# Antibody Fv designs against a CENP-V/GFA domain-containing protein

Target, a CENP-V/GFA domain-containing protein from Alphaproteobacteria: MSKAKTRHTGGCGCGAIRYRIDEAPLSSGICHCQTCRKVASAPTLPFVTFPVRTLVYEQGAPRAFASSKGVVRTFCGSCGSPLGYQNDADPGLIDIMTVSLDEPDEYHPTFHVWTSEKVSWDVICDNLPAHPKSRP

Starting Fv, with heavy (HC) and light (LC) chains each numbered sequentially: VH: QVQLQESGPGLVKPSETLSLTCAVSGYSVGGPYTWGWIRQPPGKGLEWIGSIFLGRITNYNPSLKSRVTISVDTSKNQFSLKLSSVTAADTAVYYCAGTEKILSGFENWGQGTLVTVSS VL: QSVLTQPPSVSAAPGQKVTISCSGSSSNIEKQAVSWYQQLPGTAPKRLIYDDDKRASGIPDRFSGSKSGTSATLGITGLQTGDEADYYCGTVDEDLIGVFGGGTKLEIK

Modelled complex:
Amino acid sequence: MSKAKTRHTGGCGCGAIRYRIDEAPLSSGICHCQTCRKVASAPTLPFVTFPVRTLVYEQGAPRAFASSKGVVRTFCGSCGSPLGYQNDADPGLIDIMTVSLDEPDEYHPTFHVWTSEKVSWDVICDNLPAHPKSRP
Amino acid sequence: QVQLQESGPGLVKPSETLSLTCAVSGYSVGGPYTWGWIRQPPGKGLEWIGSIFLGRITNYNPSLKSRVTISVDTSKNQFSLKLSSVTAADTAVYYCAGTEKILSGFENWGQGTLVTVSS
Amino acid sequence: QSVLTQPPSVSAAPGQKVTISCSGSSSNIEKQAVSWYQQLPGTAPKRLIYDDDKRASGIPDRFSGSKSGTSATLGITGLQTGDEADYYCGTVDEDLIGVFGGGTKLEIK
Repeated sequence: MSKAKTRHTGGCGCGAIRYRIDEAPLSSGICHCQTCRKVASAPTLPFVTFPVRTLVYEQGAPRAFASSKGVVRTFCGSCGSPLGYQNDADPGLIDIMTVSLDEPDEYHPTFHVWTSEKVSWDVICDNLPAHPKSRP
Repeated sequence: QVQLQESGPGLVKPSETLSLTCAVSGYSVGGPYTWGWIRQPPGKGLEWIGSIFLGRITNYNPSLKSRVTISVDTSKNQFSLKLSSVTAADTAVYYCAGTEKILSGFENWGQGTLVTVSS
Repeated sequence: QSVLTQPPSVSAAPGQKVTISCSGSSSNIEKQAVSWYQQLPGTAPKRLIYDDDKRASGIPDRFSGSKSGTSATLGITGLQTGDEADYYCGTVDEDLIGVFGGGTKLEIK
């Protein structure tokens, strides 16, 4: 059994926002849904799921908006970096945008979600589970 | 269980700053709860003032935004409201409130405290 | 500015049913969850309904909520004299700015 890292740090592109999470991640995935693509202006949005209770903003504060029913997303108001996603259907959890973490290579995705909304030219070449919508 | 109690002066002079504190018990004010302030002028309806999440993420009523500050003091387990440059129109009962889910509205409310703005 | 409109008052006899409407817009009620609050005379508001149609803990099933398009409705059946209160709808907009309706006074004859 590997020793799980329990302190995770990250921030936005401009450095105005810094965060820390003091618990191990629960999962790591890649979302292909239209909303994630538009929010990120990218073909996918990779994310790491953590318990929200240990999230601390050590510098700055993101802005937040309600992107759909039961969903709040956070982003840097200075540079626009997407940072977080919370869904009321998954209470106590937050999805942190993987590439906003300081060491993103430590967070290998293990699945894809919403592949039914994937752009056609962004080809999946891994053998990971690919769910047409959310994970069951 | 989360309990909330407002405190502060009941009388504030025009042009001064209204300052209220909400004591939180049964939960850490720095935890993943959203804390808010709502006011109600006598005989009138409820007016949302603003909210704070994780001690830093604030949202303010645009009509009040230039005059409002909401902040958290984790050492005292309190959050506060400051409303600057008050007029008689700011006379109201002020409620503090809290919720685990801001999109589902406020779960817990204080008793309310009347603040009168008068010379 | 308020974007939620409620009738100023409604009245009914004990045992009857009433509905209280809340009219909003595509940027609030249509897209966001609606909550309902009861304010008994001289007291703080209490949440009755959240997420459009879910009763808060301890709220009897004669209180119900529904939403269609840009309009939400609170229903109260089996009216009791203790239901005489002010009722408010509430929601947030896309920027998490909260808003309440103007309130509806329920009078029990």

All structures and outcomes here are computed, so each verdict reflects a prediction and not an assay.

## Round 1: tyrosine in place of LC Asp52, isoleucine in place of LC Leu96

In the starting design, the first template, LC Asp52 (CDR-L2) forms a salt bridge with target Lys69, and LC Leu96 (CDR-L3) rests on target Ala64, Phe65, Ala66 and Val72. With both mutations, predicted affinity falls. The model cannot place the variant reliably. Losing the charge pair is a plausible cause, though the mutations are not tested separately.

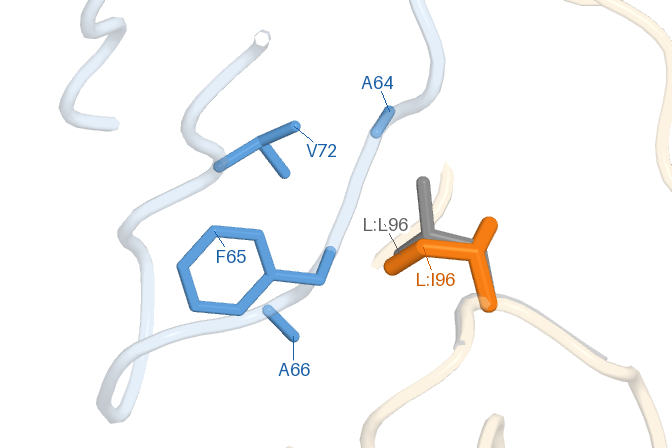
Isoleucine in place of LC Leu96, overlaid on the template pose by target Ala64, Phe65, Ala66 and Val72, with the old side chain gray, the new one orange and target residues blue. The close-ups each come from a single predicted structure, whose polar contacts are dashed; the text goes by what most predictions agree on, which may be fewer bonds.

## Round 2: alanine in place of LC Glu94, isoleucine in place of LC Leu96

LC Glu94 (CDR-L3) makes a backbone-to-backbone hydrogen bond with target Ala66, beside the hydrophobic patch under LC Leu96. The modelled interface improves, and this variant becomes the template. Alanine keeps the bond, which needs no side chain, and isoleucine covers target Ala64, Phe65 and Val72. The contacts do not explain the gain, but isoleucine's acceptance here casts suspicion on the tyrosine in round 1.

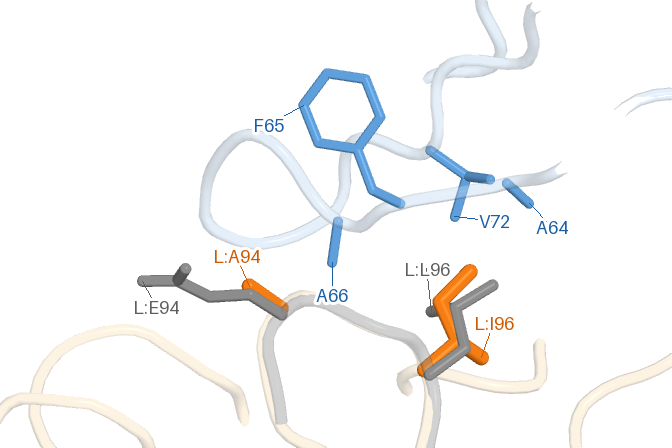
Alanine in place of LC Glu94 and isoleucine in place of LC Leu96, with target Ala64, Phe65, Ala66 and Val72.

## Round 3: tyrosine in place of HC Pro32 and of LC Ala94

HC Pro32 (CDR-H1) lies against target Val52 and Arg53, while LC Ala94 holds the backbone bond to target Ala66. Predicted affinity decreases sharply, and no dependable pose emerges. Either aromatic ring might crowd the interface or alter its loop.

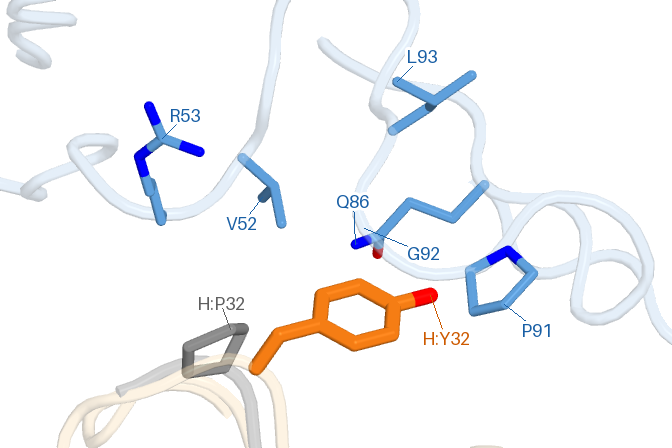
Tyrosine in place of HC Pro32, with target residues including Val52, Arg53, Gln86 and Pro91.

## Round 4: glycine in place of HC Leu54

HC Leu54 (CDR-H2) contacts the target strand residues Leu55 and Tyr57. This variant is far inferior by the score, and its placement is uncertain. Glycine removes the whole side chain and loosens the backbone, so both packing and loop shape probably suffer.

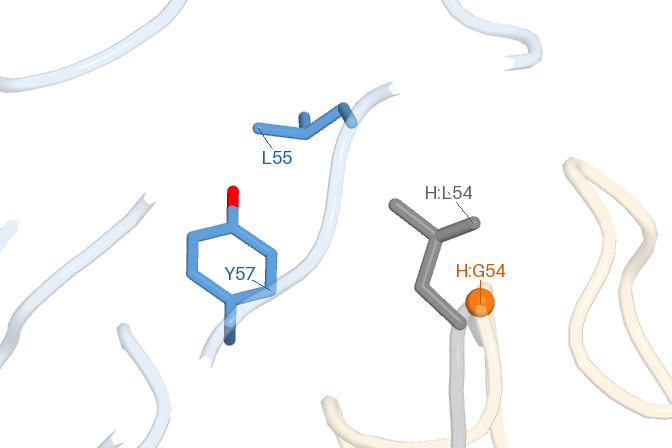
Glycine in place of HC Leu54, overlaid on the template pose by target Leu55 and Tyr57.

## Round 5: arginine in place of LC Lys31

LC Lys31 (CDR-L1) only grazes target Ser68 and Lys69. Predicted affinity falls. Arginine keeps the positive charge and brushes target Ser67 and Lys69, a difference too small to explain the loss.

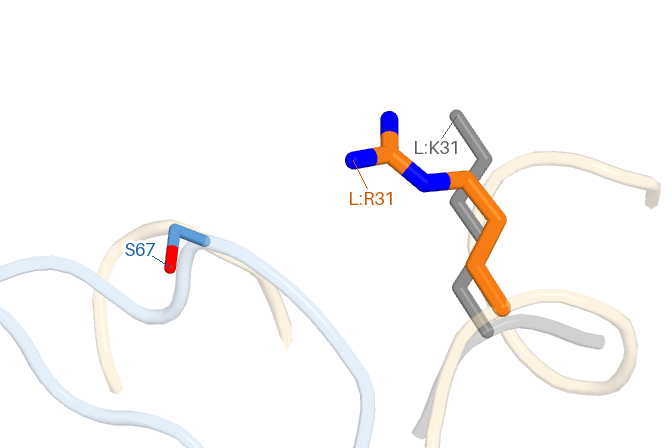
Arginine in place of LC Lys31, with target Ser67.

## Round 6: serine in place of HC Thr34

HC Thr34 (CDR-H1) has no stable contact with the target. Predicted affinity rises substantially, and the serine is carried forward in the template.

Serine makes no stable contact either, but other residues rearrange. HC Phe53 leaves target Gln86 for Ala64 and Val72, HC Glu100 reaches target Pro91, and HC Leu54 loses target Leu55. Removing one methyl group may let the loops settle differently, giving the phenyl ring a more hydrophobic seat.

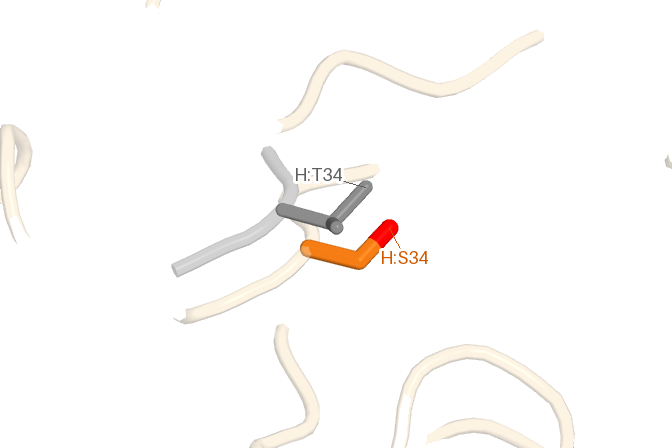
Serine in place of HC Thr34, with no target residue near enough to draw.

## Round 7: tryptophan in place of HC Pro32, alanine in place of HC Leu54

In the template, HC Pro32 touches target Val52 and HC Leu54 touches target Tyr57. Predicted affinity is essentially unchanged, and the template stays.

Tryptophan spreads across target Val52, Leu55, Gln86 and Ile94 and hydrogen-bonds to Gln86. Alanine still reaches target Tyr57, but HC Ile57 no longer does. Gains and losses may cancel. A large ring can evidently fit at HC position 32, at least alongside this alanine.

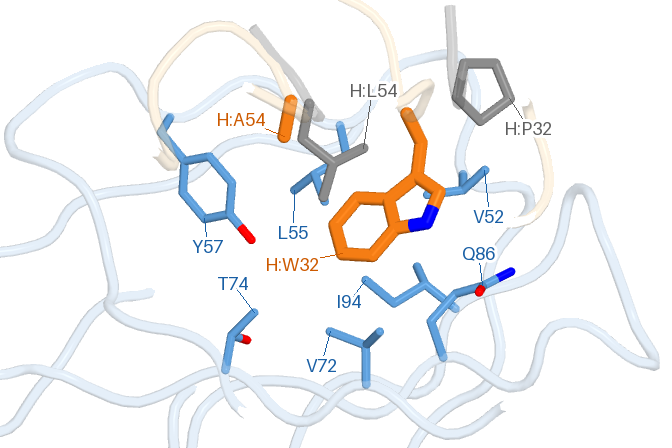
Tryptophan in place of HC Pro32 and alanine in place of HC Leu54, with target residues including Val52, Leu55, Tyr57, Gln86 and Ile94.

## Round 8: methionine in place of HC Ile57, tyrosine in place of LC Asp52

HC Ile57 (CDR-H2) sits against target Tyr57 and Pro62, and LC Asp52 pairs with target Lys69. The modelled interface deteriorates markedly.

Methionine keeps target Pro62 but trades Tyr57 for Thr74, while the new tyrosine meets target Lys69 without a complementary charge. HC Leu54 regains target Leu55, but HC Phe53 leaves target Ala64 and Val72, and HC Arg56 leaves target Ala61. Both the lost salt bridge and the disturbed CDR-H2 packing may contribute.

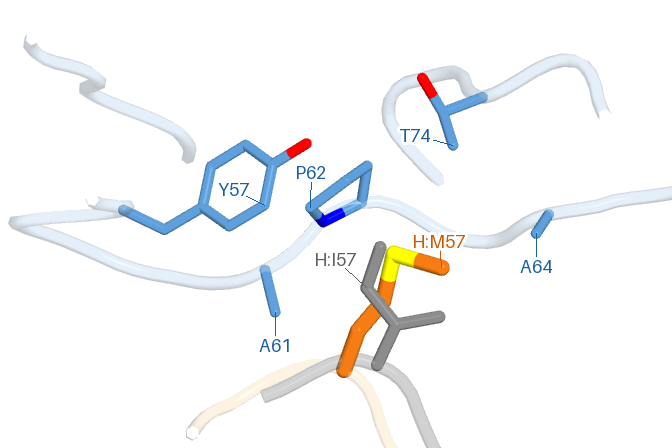
Methionine in place of HC Ile57, with target Tyr57, Ala61, Pro62, Ala64 and Thr74.

## Round 9: tyrosine in place of HC Leu54, tryptophan in place of LC Ile96

HC Leu54 leans on target Tyr57, and LC Ile96 on target Ala64, Phe65 and Val72. Predicted affinity falls steeply, leaving no trustworthy pose. One or both rings may be too bulky for sites that suit branched aliphatic side chains.

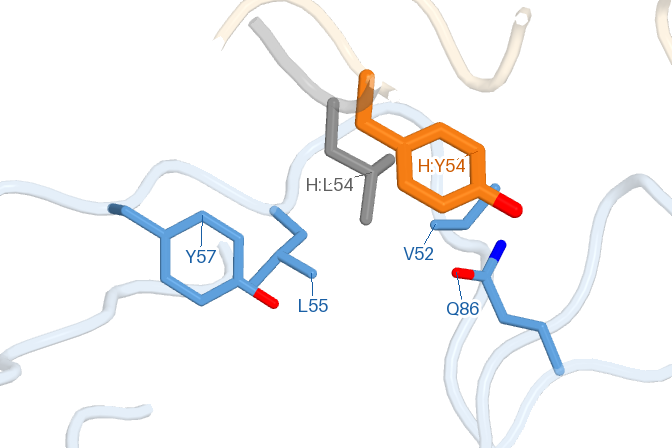
Tyrosine in place of HC Leu54, overlaid on the template pose by target Val52, Leu55, Tyr57 and Gln86.

## Round 10: glutamate in place of LC Lys31, tryptophan in place of LC Asp52

LC Lys31 skims target Ser68 and Lys69, and LC Asp52 supplies the salt bridge to Lys69. By the score, the variant is greatly inferior. Its binding mode is unresolved. A nearby glutamate might in principle attract target Lys69, but it apparently cannot make up for exchanging the aspartate for a large neutral ring.

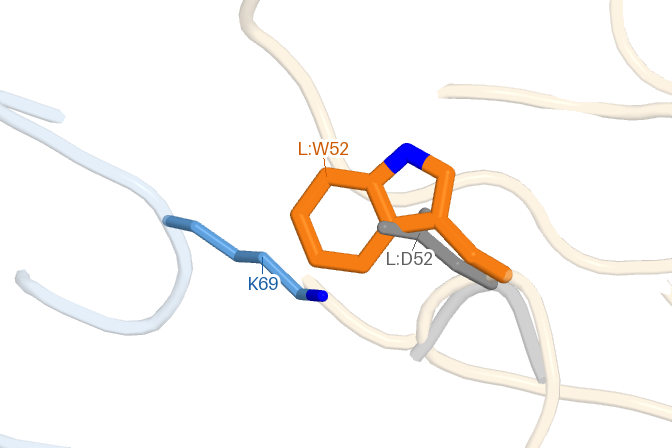
Tryptophan in place of LC Asp52, overlaid on the template pose by target Lys69.

## Round 11: arginine in place of HC Leu103 and of LC Ile96

HC Leu103 (CDR-H3) covers target Ala66, Gly70, Val71 and Val72, and has a backbone hydrogen bond to target Asp88. LC Ile96 shares target Val72 with it. Predicted affinity decreases greatly, and the model finds no convincing pose. Burying two positive charges close together on a nonpolar patch is likely to be costly.

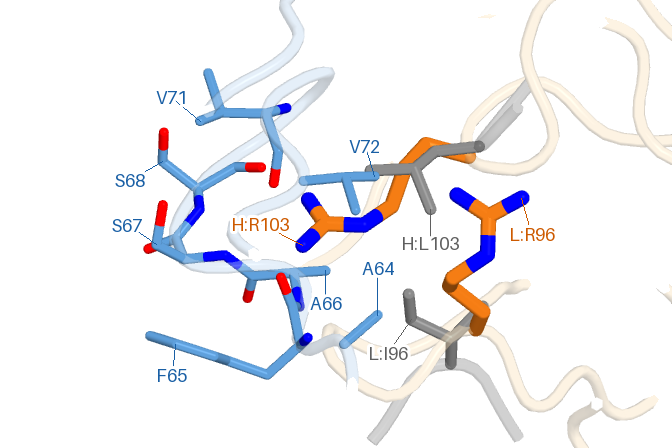
Arginine in place of HC Leu103 and LC Ile96, overlaid on the template pose by target residues including Ala64, Ala66, Val71 and Val72.

## Round 12: asparagine in place of HC Lys101, methionine in place of LC Ile96

HC Lys101 (CDR-H3) lies along target Asp88 and hydrogen-bonds to its backbone. LC Ile96 occupies the patch at target Ala64, Phe65 and Val72. The modelled interface deteriorates severely, with the pose left in doubt. Asparagine lacks lysine's reach and charge, and flexible methionine may fit less snugly than isoleucine. Either could be responsible.

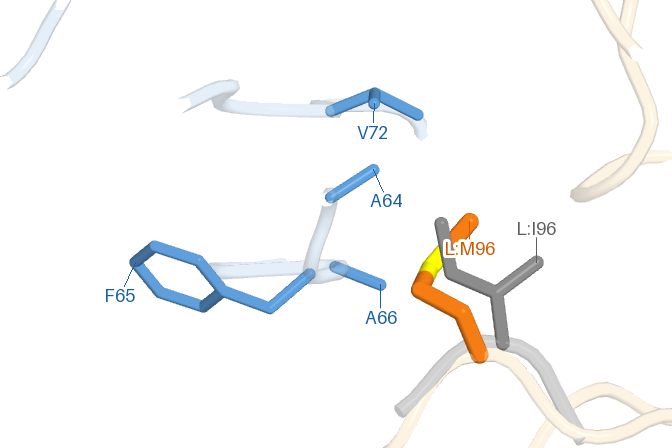
Methionine in place of LC Ile96, overlaid on the template pose by target Ala64, Phe65, Ala66 and Val72.

## Round 13: serine in place of HC Gly55, glutamate in place of LC Ala94

HC Gly55 (CDR-H2) makes no lasting target contact, and LC Ala94 bonds through its backbone to target Ala66. Predicted affinity increases, and both mutations enter the template.

Serine adds no lasting contact, and glutamate, the starting residue at this position, keeps the same bond. Serine may steady its loop, but the contacts neither explain the gain nor assign it to one mutation.

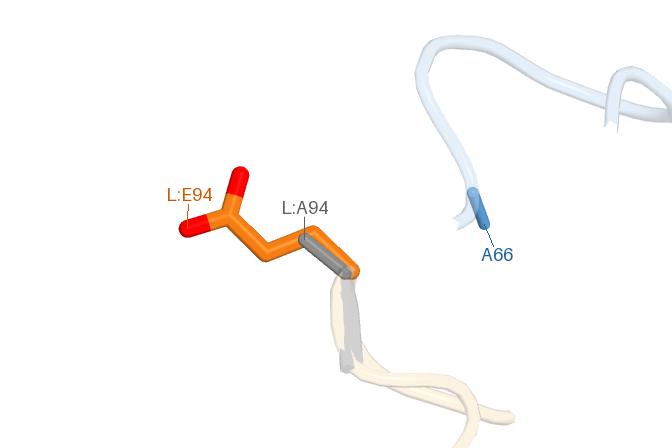
Glutamate in place of LC Ala94, with target Ala66.

## Round 14: serine in place of HC Lys101, alanine in place of LC Glu94

HC Lys101 still engages target Asp88, and LC Glu94 the backbone of target Ala66. A large fall in predicted affinity follows, and the complex cannot be modelled with confidence. Earlier templates accommodate LC Ala94, so the likelier cause is the loss of lysine, which this round shares with round 12.

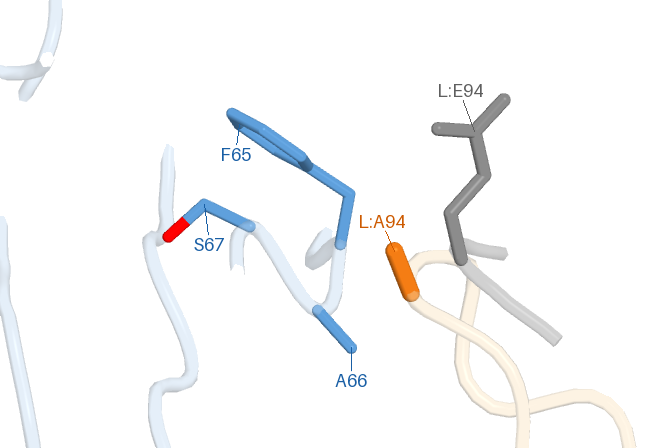
Alanine in place of LC Glu94, overlaid on the template pose by target Phe65, Ala66 and Ser67.

## Round 15: tyrosine in place of HC Ile102, leucine in place of LC Asp52

HC Ile102 (CDR-H3) touches target Val72 and has a backbone hydrogen bond to target Asp88, while LC Asp52 pairs with target Lys69. The result is much inferior by the score.

Tyrosine keeps both interactions, but leucine scarcely reaches target Lys69, and LC Ala33 loses that residue too. HC Phe53 moves from target Ala64 and Val72 back to Gln86, perhaps displaced by the new ring. New contacts from HC Leu54 to target Leu55 and from HC Ser104 to target Asp88 apparently do not compensate.

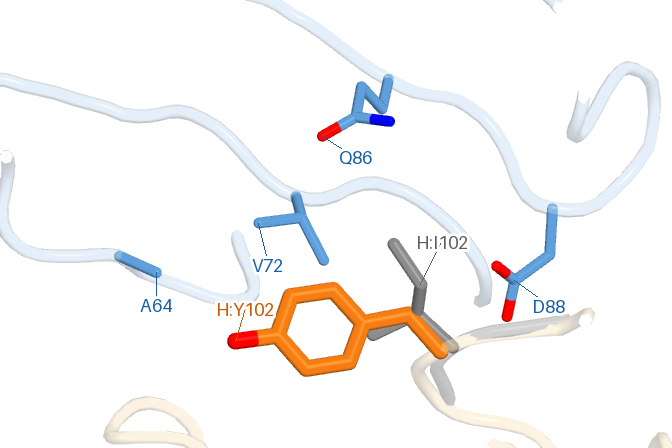
Tyrosine in place of HC Ile102, with target Ala64, Val72, Gln86 and Asp88.

## Round 16: glutamate in place of LC Gln32, serine in place of LC Asp52

LC Gln32 (CDR-L1) hydrogen-bonds to the backbone of target Ala66, and LC Asp52 bridges to target Lys69. Predicted affinity falls a long way.

The pose shifts, and neither new residue holds a stable contact. HC Phe53 loses target Ala64 and Val72, and HC Leu54 loses target Tyr57. Glutamate lacks glutamine's amide donor and serine lacks aspartate's charge, so two polar anchors probably go at once.

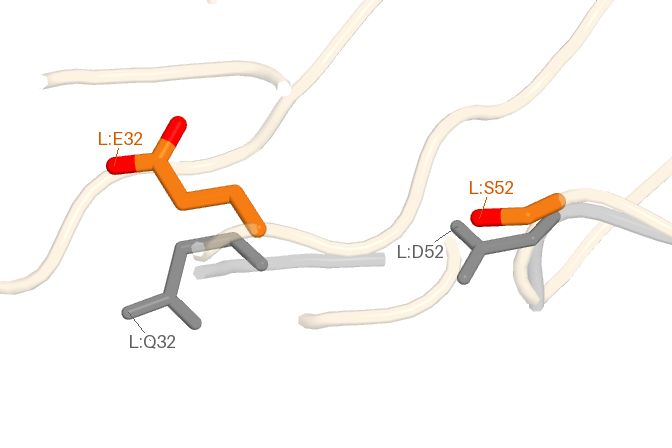
Glutamate in place of LC Gln32 and serine in place of LC Asp52, with the template overlaid on the new pose and no target residue near enough to draw.

## The final design and what the target favors

The best design is the template from round 13: VH: QVQLQESGPGLVKPSETLSLTCAVSGYSVGGPYSWGWIRQPPGKGLEWIGSIFLSRITNYNPSLKSRVTISVDTSKNQFSLKLSSVTAADTAVYYCAGTEKILSGFENWGQGTLVTVSS VL: QSVLTQPPSVSAAPGQKVTISCSGSSSNIEKQAVSWYQQLPGTAPKRLIYDDDKRASGIPDRFSGSKSGTSATLGITGLQTGDEADYYCGTVDEDIIGVFGGGTKLEIK

It differs from the start by serine in place of HC Thr34 and HC Gly55, and isoleucine in place of LC Leu96. Its predicted affinity is far higher, and its interface is modelled with confidence.

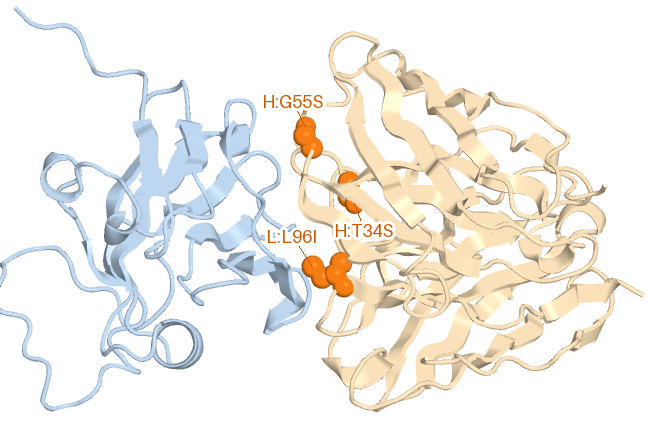
The final complex, with the target pale blue, the binder pale orange and the side chains that differ from the start as orange spheres.

The predictions favor hydrophobic cover for the target surface around Ala64 and Val72, provided by HC Phe53, HC Ile102, HC Leu103 and LC Ile96. Branched aliphatic side chains at HC Leu54 and HC Ile57 suit target Tyr57, while HC Arg56 hydrogen-bonds to the backbone of target Tyr57 and Gly60. Serine at HC position 34 gives the clearest single gain, seemingly through its effect on other residues.

Among polar contacts, the predictions favor LC Asp52 opposite target Lys69 and the long, basic HC Lys101 at target Asp88. Every variant lacking either is inferior, although each also carries a second mutation. Target Ala66 takes hydrogen bonds from the LC Gln32 amide and the backbone at LC position 94, where alanine and glutamate both serve.

The predictions argue against glycine at HC position 54 and arginine at LC position 31. On the weaker evidence of paired mutations, they also discourage charged or bulkier side chains on the hydrophobic patch around target Val72.